The site on this target is a greasy stretch of β-strand bordered by charge. Leucine, isoleucine, valine and alanine side chains offer a surface that rewards close nonpolar packing, while arginine, glutamate and aspartate nearby penalise any buried charge left without a partner. The exposed strand backbone also needs hydrogen-bonding partners. A binder therefore has to be oily in the middle, correctly charged at the rim, and slim enough to lie close to the strand.

The target is an Hsp20/alpha crystallin family protein from Halobacteria, and the binder is a nanobody of 113 residues. Structures and changes in binding alike are computed predictions; none was observed in an experiment. Residues are numbered sequentially along each chain.

Target sequence: MPSTAPQTFSLPTRVVHEPEADRFSVVVETRGATLEDITVAVGSQTIRLEVDGLMQHVDEFVPPSPERSFGDDRQAHYHNGILTISVETVPRRD

Starting nanobody sequence: QVQLQESGGGLVQPGGSLRLSCAASGTISLFNEMGWYRQAPGKERELVASITRGGRATYAESVEGRFTISRDNVKNTLYLQMNSLKPEDTAMYYCRDEFLGSWGQGTQVTVSS

The predicted pose of the binder on its target:
Amino acid sequence: MPSTAPQTFSLPTRVVHEPEADRFSVVVETRGATLEDITVAVGSQTIRLEVDGLMQHVDEFVPPSPERSFGDDRQAHYHNGILTISVETVPRRD
Amino acid sequence: QVQLQESGGGLVQPGGSLRLSCAASGTISLFNEMGWYRQAPGKERELVASITRGGRATYAESVEGRFTISRDNVKNTLYLQMNSLKPEDTAMYYCRDEFLGSWGQGTQVTVSS
Repeated sequence: MPSTAPQTFSLPTRVVHEPEADRFSVVVETRGATLEDITVAVGSQTIRLEVDGLMQHVDEFVPPSPERSFGDDRQAHYHNGILTISVETVPRRD
Repeated sequence: QVQLQESGGGLVQPGGSLRLSCAASGTISLFNEMGWYRQAPGKERELVASITRGGRATYAESVEGRFTISRDNVKNTLYLQMNSLKPEDTAMYYCRDEFLGSWGQGTQVTVSS
């Protein structure tokens, strides 16, 4: 297992999985980050979030089960310091 | 959806330089990380460099110090400055929007004497 860094900093985050809608959502309070401080990358097995405010903050989110992957329908919204990332989940294909 | 179009590839001698561009159009994400990848014949596509929206760059070890990634968020254009090119850099180069998962069509870089 990879070790965590001793100085990890977590932003308040809520994960919402809606299996009947095939949606996976992450809601993050960024503590007032600007738009240019926020970067999101989505792979089939990871959502990676970086927030580069006073401290760099990096989080990763995985699909809700080993049989699912993140799909191509991807949206993100930022309003009043709240970042919402919404991604389709699809059956995993290897 | 986003459309990505690479340009700037070509034939160059060892030690030469090229600058690649990737123009993004259509639906453009405000939060995207962007990346350059390359694929040589018979090899797997590999990450060359990536850049956050705020400009923080990460490089593959094999290109660090020779390549520079940059982006212009007003023009929605991604760049790769490639200096001190080696024959091992010969590949098809692709840009990618890391949020949307979209790829460009690629631009060929060939380094030979």

In the starting model, CDR1 of the nanobody supplied Phe31, which packed on target residues Leu35, Ile38, Val40, Ala76, Tyr78 and Leu83, and Glu33, which formed a salt bridge with target Arg48. Leu30 lay on target Leu35. In CDR2, Arg56 paired with target Glu50 and Asp52, while the backbone of Arg53 bonded to target Thr39. In CDR3, Glu98 made a backbone-to-backbone hydrogen bond with target Val42, and Phe99 packed across Val40, Val42, Arg74, Gln75 and Ala76 of the target.

## Round 1: Ile28→Val + Leu30→Arg

Changing Ile28→Val + Leu30→Arg in CDR1 brought a predicted gain, and the pair became the running best. Residue 28 had no lasting contact with the target in either form. Leu30 had packed on target Leu35, whereas Arg30 only grazed it. The contacts therefore do not explain the gain, and since the changes came together, neither can be credited alone.

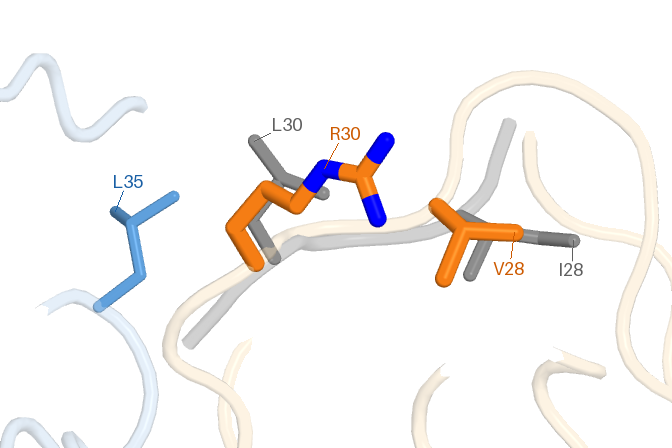
Close-up of Ile28→Val + Leu30→Arg, with the old side chains in gray, the new ones in orange and target Leu35 in blue. Here and below, any dashes link polar atoms that lie close in one sampled model; the text follows the consensus of the predictions, so the two can differ.

## Round 2: Arg56→Trp

With Arg56→Trp in CDR2, predicted binding was weaker, so Arg56 stayed. In the running best, Arg56 formed a salt bridge with target Glu50 and packed on target Gln56. Trp56 kept the packing but, being uncharged, could not keep the salt bridge. Losing a positive charge beside an acidic residue probably accounts for the drop.

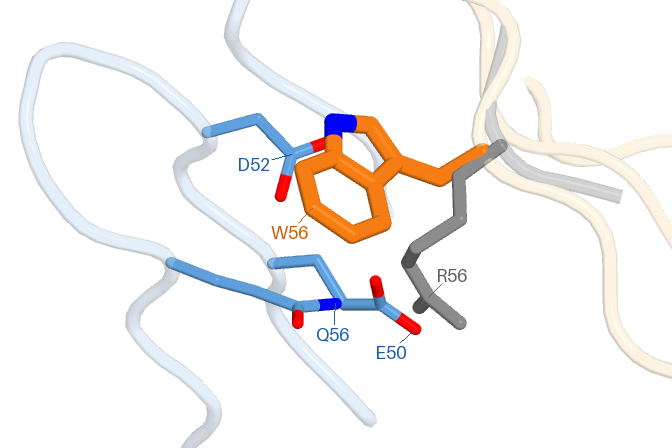
Close-up of Arg56→Trp near target residues Glu50, Asp52 and Gln56.

## Round 3: Gly101→Gln

The change Gly101→Gln, in CDR3, caused a large predicted loss and was not kept. Gly101 had made only slight contact with target Arg74. With glutamine there, the model could not settle on a reliable placement of the binder, so no new contacts can be read. Glycine has no side chain, and the likeliest reason is that the added bulk does not fit so close to the target.

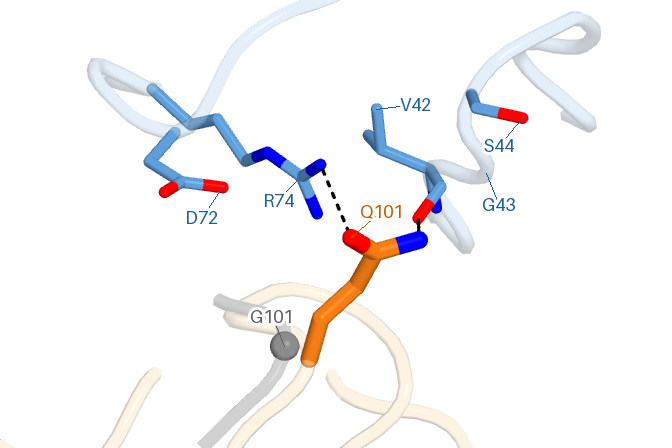
Close-up of Gly101→Gln near target residues Val42, Asp72 and Arg74.

## Round 4: Arg56→Tyr

Arg56→Tyr returned to the CDR2 position from round 2, and the modelled interaction got weaker; the running best was unchanged. Arg56 had its salt bridge with target Glu50 and its packing on Gln56. Tyr56 packed on target Met55 instead and made no salt bridge. As with tryptophan, an aromatic ring seems a poor substitute for a positive charge here.

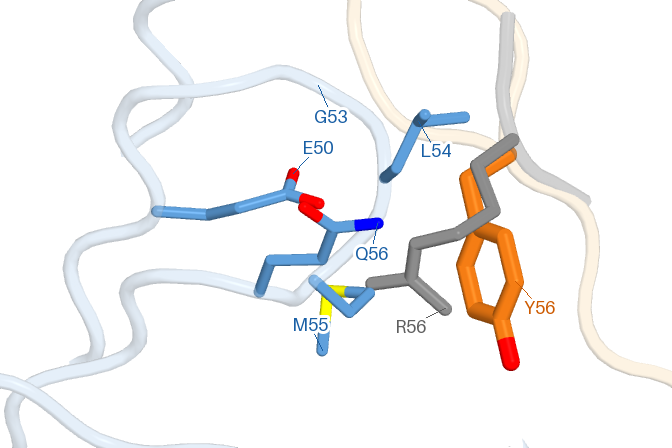
Close-up of Arg56→Tyr near target residues Glu50, Met55 and Gln56.

## Round 5: Glu33→Asp

Predicted affinity was much lower after Glu33→Asp in CDR1, and Glu33 was retained. Glu33 packed on target Thr39 and Ala41, shared a backbone-to-backbone hydrogen bond with Val40, and held a salt bridge with Arg48. The aspartate version gave no dependable pose, so the fate of each contact is unknown. Aspartate carries the same charge on a shorter side chain, which suggests that reach matters here as well as charge.

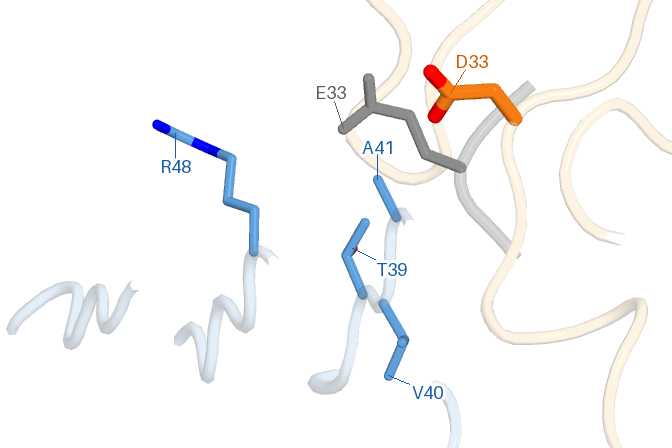
Close-up of Glu33→Asp near target residues Thr39, Val40, Ala41 and Arg48.

## Round 6: Glu98→Asp + Phe99→Pro

Glu98→Asp + Phe99→Pro, two neighbouring changes in CDR3, produced a large predicted loss and went no further. Glu98 had packed on target Ala41 and formed a backbone-to-backbone hydrogen bond with Val42. Phe99 had covered Val40, Val42, Arg74, Gln75 and Ala76, with its backbone bonded to Arg74. The model found no trustworthy position for the double variant. Proline is much smaller than phenylalanine and lacks its aromatic ring, a plausible cause, but the pair does not show how much either change contributed.

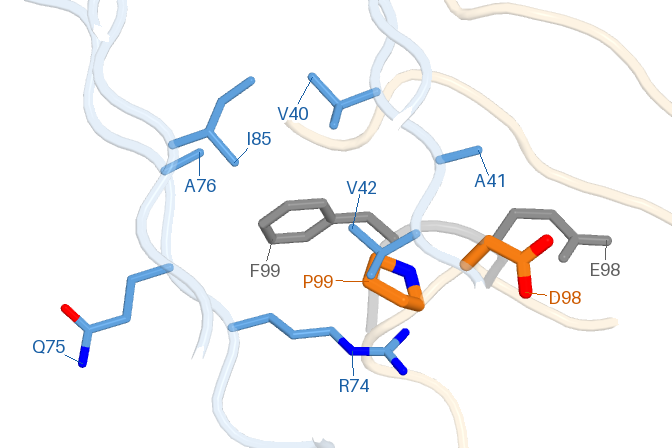
Close-up of Glu98→Asp + Phe99→Pro, the variant laid onto the earlier design's pose, near target residues Val40, Val42, Arg74 and Ala76.

## Round 7: Asn32→Val + Leu100→Arg

For Asn32→Val in CDR1 + Leu100→Arg in CDR3, the model predicted far weaker binding, and both original residues stayed. Asn32 had made light contact with target Thr39 and Val40, and Leu100 had lightly touched Arg74. The variant could not be placed with any certainty. Arg100 would bring a positive charge towards the positive Arg74, which may have contributed, though the effects of the two changes cannot be separated.

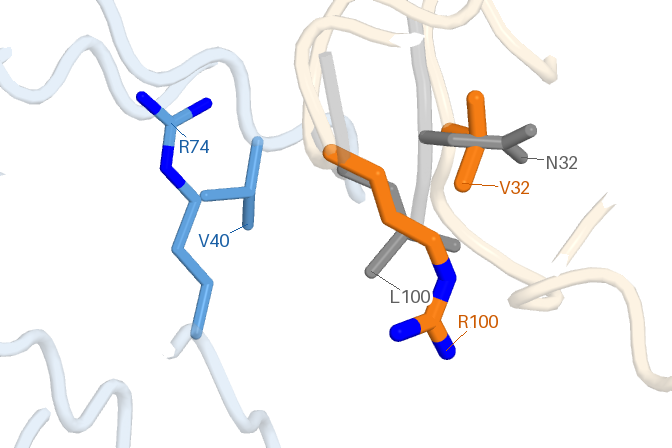
Close-up of Asn32→Val + Leu100→Arg near target residues Val40 and Arg74.

## Round 8: Arg30→Leu + Arg53→His

Combining Arg30→Leu in CDR1 with Arg53→His in CDR2 gave a predicted loss, so the running best still carried both arginines. Leu30, the residue of the starting design, no longer held any lasting contact, where Arg30 had lightly touched target Leu35. His53 kept the backbone hydrogen bond to target Thr39, packed on that residue, and added a side-chain bond to the backbone of Leu35. More contacts at position 53 thus came with a worse prediction, which the contacts alone do not explain.

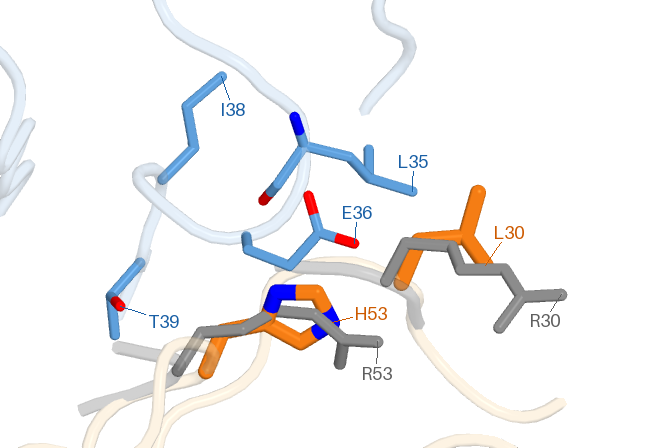
Close-up of Arg30→Leu + Arg53→His near target residues Leu35, Glu36, Ile38 and Thr39.

## Round 9: Arg53→Val

Arg53→Val, at the same CDR2 position but on its own, brought a large predicted gain and became part of the running best. The side chain of Arg53 had made no lasting contact; only its backbone bonded to target Thr39. Val53 preserved that bond and packed on both Glu36 and Thr39. A compact nonpolar side chain probably suits this spot better than a long charged one that finds no partner.

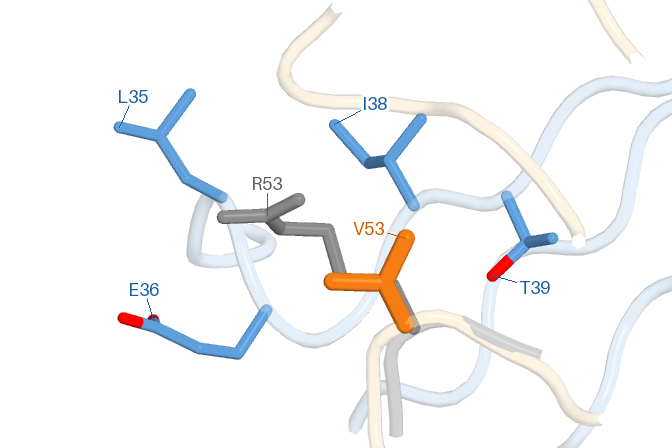
Close-up of Arg53→Val near target residues Leu35, Glu36, Ile38 and Thr39.

## Round 10: Phe99→Leu

Phe99→Leu in CDR3 made the modelled interaction much weaker, and Phe99 was kept. Phe99 had packed on target residues Val40, Val42, Arg74, Gln75 and Ala76 and made a backbone bond to Arg74; Leu99 made only slight contact with Ala76. The whole binder also shifted, losing the Gly54 backbone bond with target Glu36 and the Arg56 salt bridge with target Asp52. Leucine's smaller, non-aromatic side chain may fill too little of this surface to hold the pose.

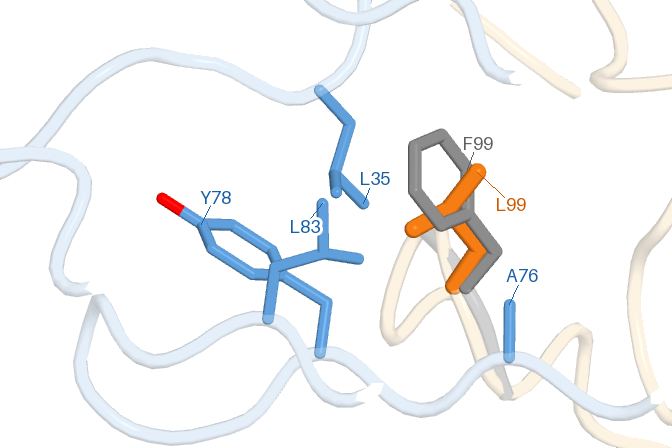
Close-up of Phe99→Leu, the old binder laid onto the new pose, near target residues Leu35, Ala76, Tyr78 and Leu83.

## Round 11: Phe99→Tyr

With Phe99→Tyr, predicted affinity was far lower, and the running best did not change. Tyr99 still packed on target Val40, Val42 and Ala76 and kept the backbone bond to Arg74. Its side chain even added hydrogen bonds to the backbone of Arg74 and Ala76, but packing on Arg74 and Gln75 was lost. Tyrosine differs from phenylalanine by one hydroxyl, so a likely reading is that this polar group costs more here than its new bonds return.

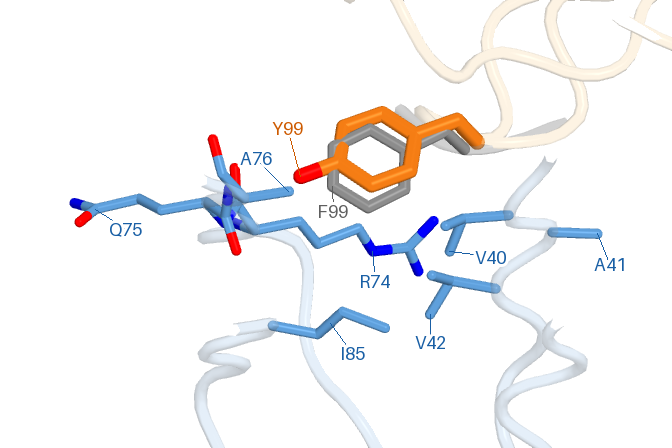
Close-up of Phe99→Tyr near target residues Val40, Val42, Arg74, Gln75 and Ala76.

## Round 12: Phe99→Glu

A large predicted loss followed Phe99→Glu, and phenylalanine again remained. The packing of Phe99 on target Val40, Val42 and Ala76 is nonpolar, and glutamate offers a negative charge in its place. No confident placement came out of the model, so the new contacts are unknown. The simplest inference is that a charged group is badly matched to this greasy surface, even with Arg74 close by.

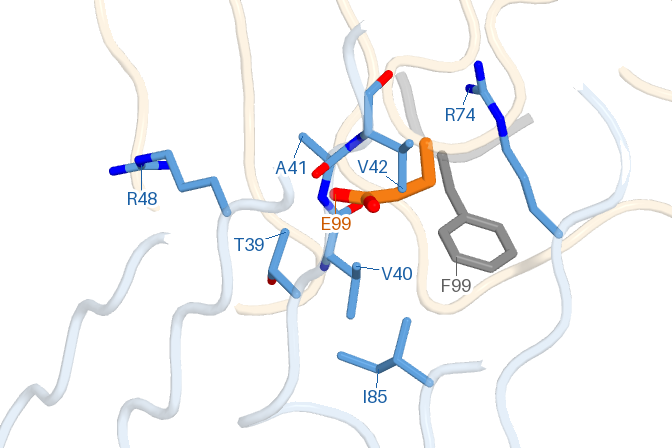
Close-up of Phe99→Glu, the variant laid onto the earlier design's pose, near target residues Val40, Val42, Arg48 and Arg74.

## Round 13: Gly101→Arg

Gly101→Arg, at the CDR3 position seen in round 3, gave much weaker predicted binding and was dropped. Gly101 had only brushed target Arg74, and the arginine variant had no reliable pose. Arginine would set like charge near Arg74, but uncharged glutamine had done just as badly in kind, so added bulk is the reason that fits both.

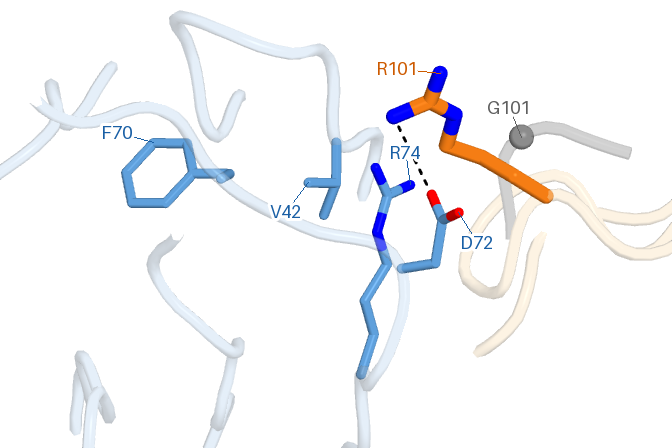
Close-up of Gly101→Arg near target residues Val42, Phe70, Asp72 and Arg74.

## Round 14: Glu98→Arg + Phe99→Leu

Glu98→Arg + Phe99→Leu left predicted binding about the same, so the running best stood. Arg98 kept the backbone-to-backbone bond with target Val42 but lost the packing on Ala41 and sat near the like-charged Arg48. Leu99 packed on Val40, Ala76 and Ile85 and kept the backbone bond to Arg74, far more than leucine had managed alone in round 10. Elsewhere, binder Thr52 gained a hydrogen bond to target Asp52, binder Arg96 came near the like-charged Arg74, and Phe31 lost its packing on Ala76. Arg98 evidently offset the cost of Leu99, though the contacts do not show how.

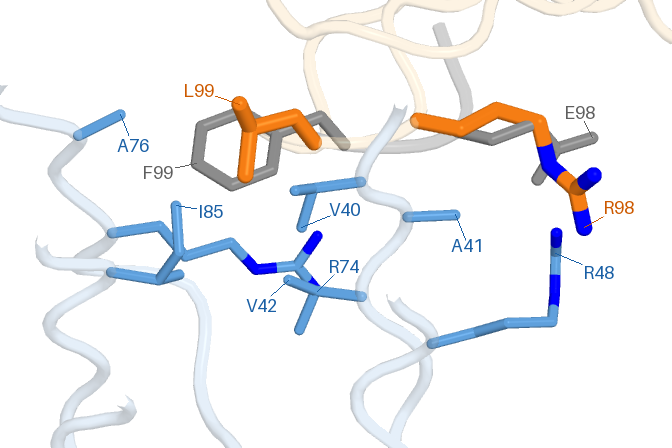
Close-up of Glu98→Arg + Phe99→Leu near target residues Val40, Val42, Arg48, Arg74, Ala76 and Ile85.

## Round 15: Asn32→Ser

The CDR1 change Asn32→Ser gave a predicted gain and was carried forward in the running best. Ser32 touched target Thr39 and Val40 as lightly as Asn32 had. The one visible difference was next door, where binder Arg30 now packed on target Leu35. Serine's smaller size may have allowed this, but the contacts give only a thin explanation.

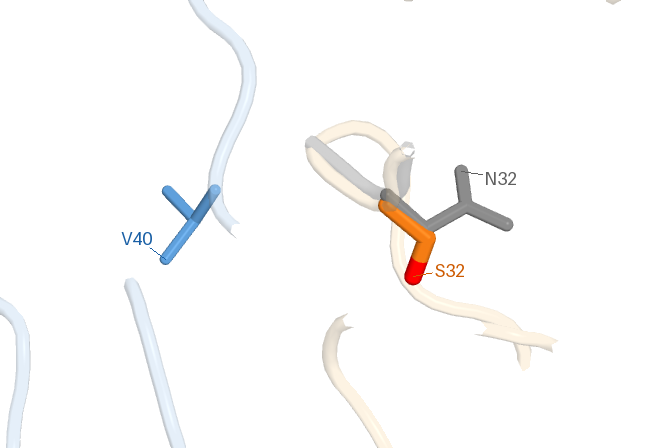
Close-up of Asn32→Ser near target residue Val40.

## Round 16: Leu100→Val

Leu100→Val in CDR3 weakened the modelled interaction, and Leu100 was kept. Leu100 had touched target Asp72 and Arg74 only lightly; Val100 made a backbone hydrogen bond to Arg74. The loss came despite that extra bond. Valine is the smaller nonpolar residue, so reduced coverage is possible, but the contacts do not settle it.

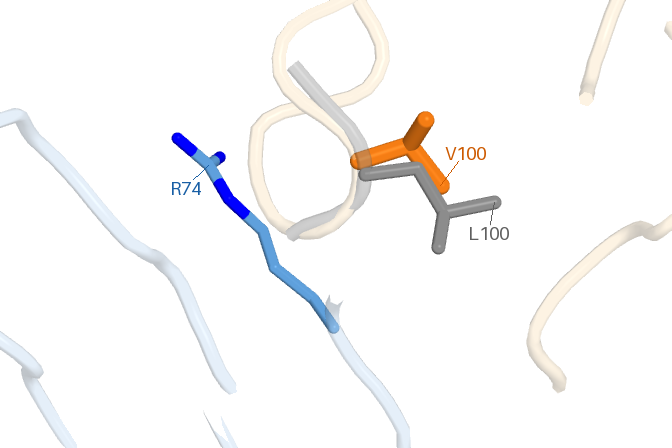
Close-up of Leu100→Val near target residue Arg74.

## Round 17: Phe31→Leu

Phe31→Leu in CDR1 led to a predicted loss, leaving the running best as it was. Phe31 had packed on target Leu35, Ile38, Val40, Ala76, His77, Tyr78 and Leu83. Leu31 kept the first three and the backbone-to-backbone bond with Val40, but lost the other four. Binder Val53 gained packing on Ile38, which did not make up the difference. The smaller, non-aromatic side chain probably covers too little of the greasy patch.

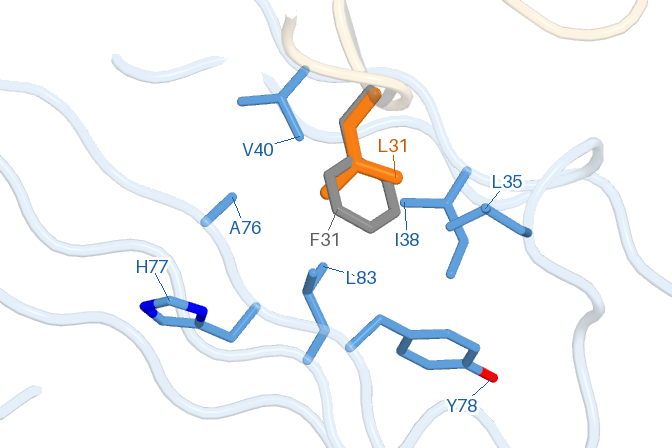
Close-up of Phe31→Leu near target residues Leu35, Ile38, Val40, Ala76, His77, Tyr78 and Leu83.

## The final design

The best design overall was the running best from round 15, which carries Ile28→Val, Leu30→Arg, Asn32→Ser and Arg53→Val. Its predicted binding is far stronger than that of the starting nanobody, and its interface is modelled with confidence.

Final nanobody sequence: QVQLQESGGGLVQPGGSLRLSCAASGTVSRFSEMGWYRQAPGKERELVASITVGGRATYAESVEGRFTISRDNVKNTLYLQMNSLKPEDTAMYYCRDEFLGSWGQGTQVTVSS

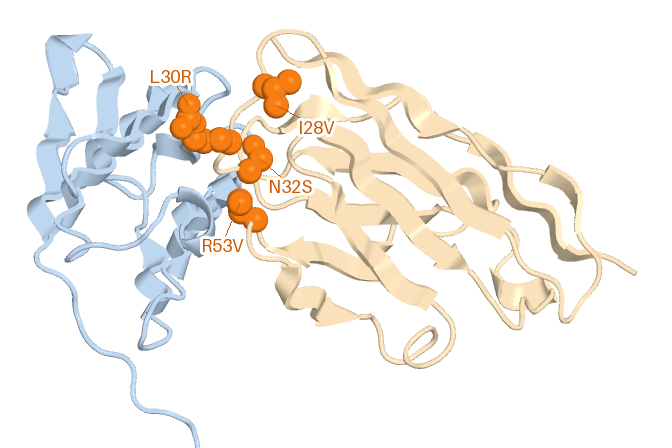
The whole final complex, with the target in pale blue, the binder in pale orange and the side chains that differ from the start as orange spheres.

## What this target wants from a binder

The predictions favor two phenylalanines at the core. Binder Phe31 covers the patch from target Leu35 to Leu83, and leucine there was weaker. Phe99 covers Val40, Val42 and Ala76; tyrosine, glutamate and leucine alone were all much worse, although leucine held level when Arg98 accompanied it. That exception also means a negative charge at position 98 is not shown to be essential.

Around this core, charge has to match. Position 33 favors glutamate, facing target Arg48, and the shorter aspartate was much worse. Position 56 favors arginine, facing target Glu50 and Asp52, over either aromatic residue tried.

Position 53 favors small, nonpolar valine over arginine, packed on target Glu36 and Thr39. Serine is favored over asparagine at position 32, and leucine over valine at position 100, for reasons the contacts leave mostly open. Arg30 together with Val28 was better than the original pair, without showing which one matters.

What to avoid is bulk at Gly101, where both larger residues tried were much worse, and polar or charged groups in place of Phe99. Extra hydrogen bonds are no guarantee either: Tyr99 and Val100 each gained some and were still predicted to bind less well.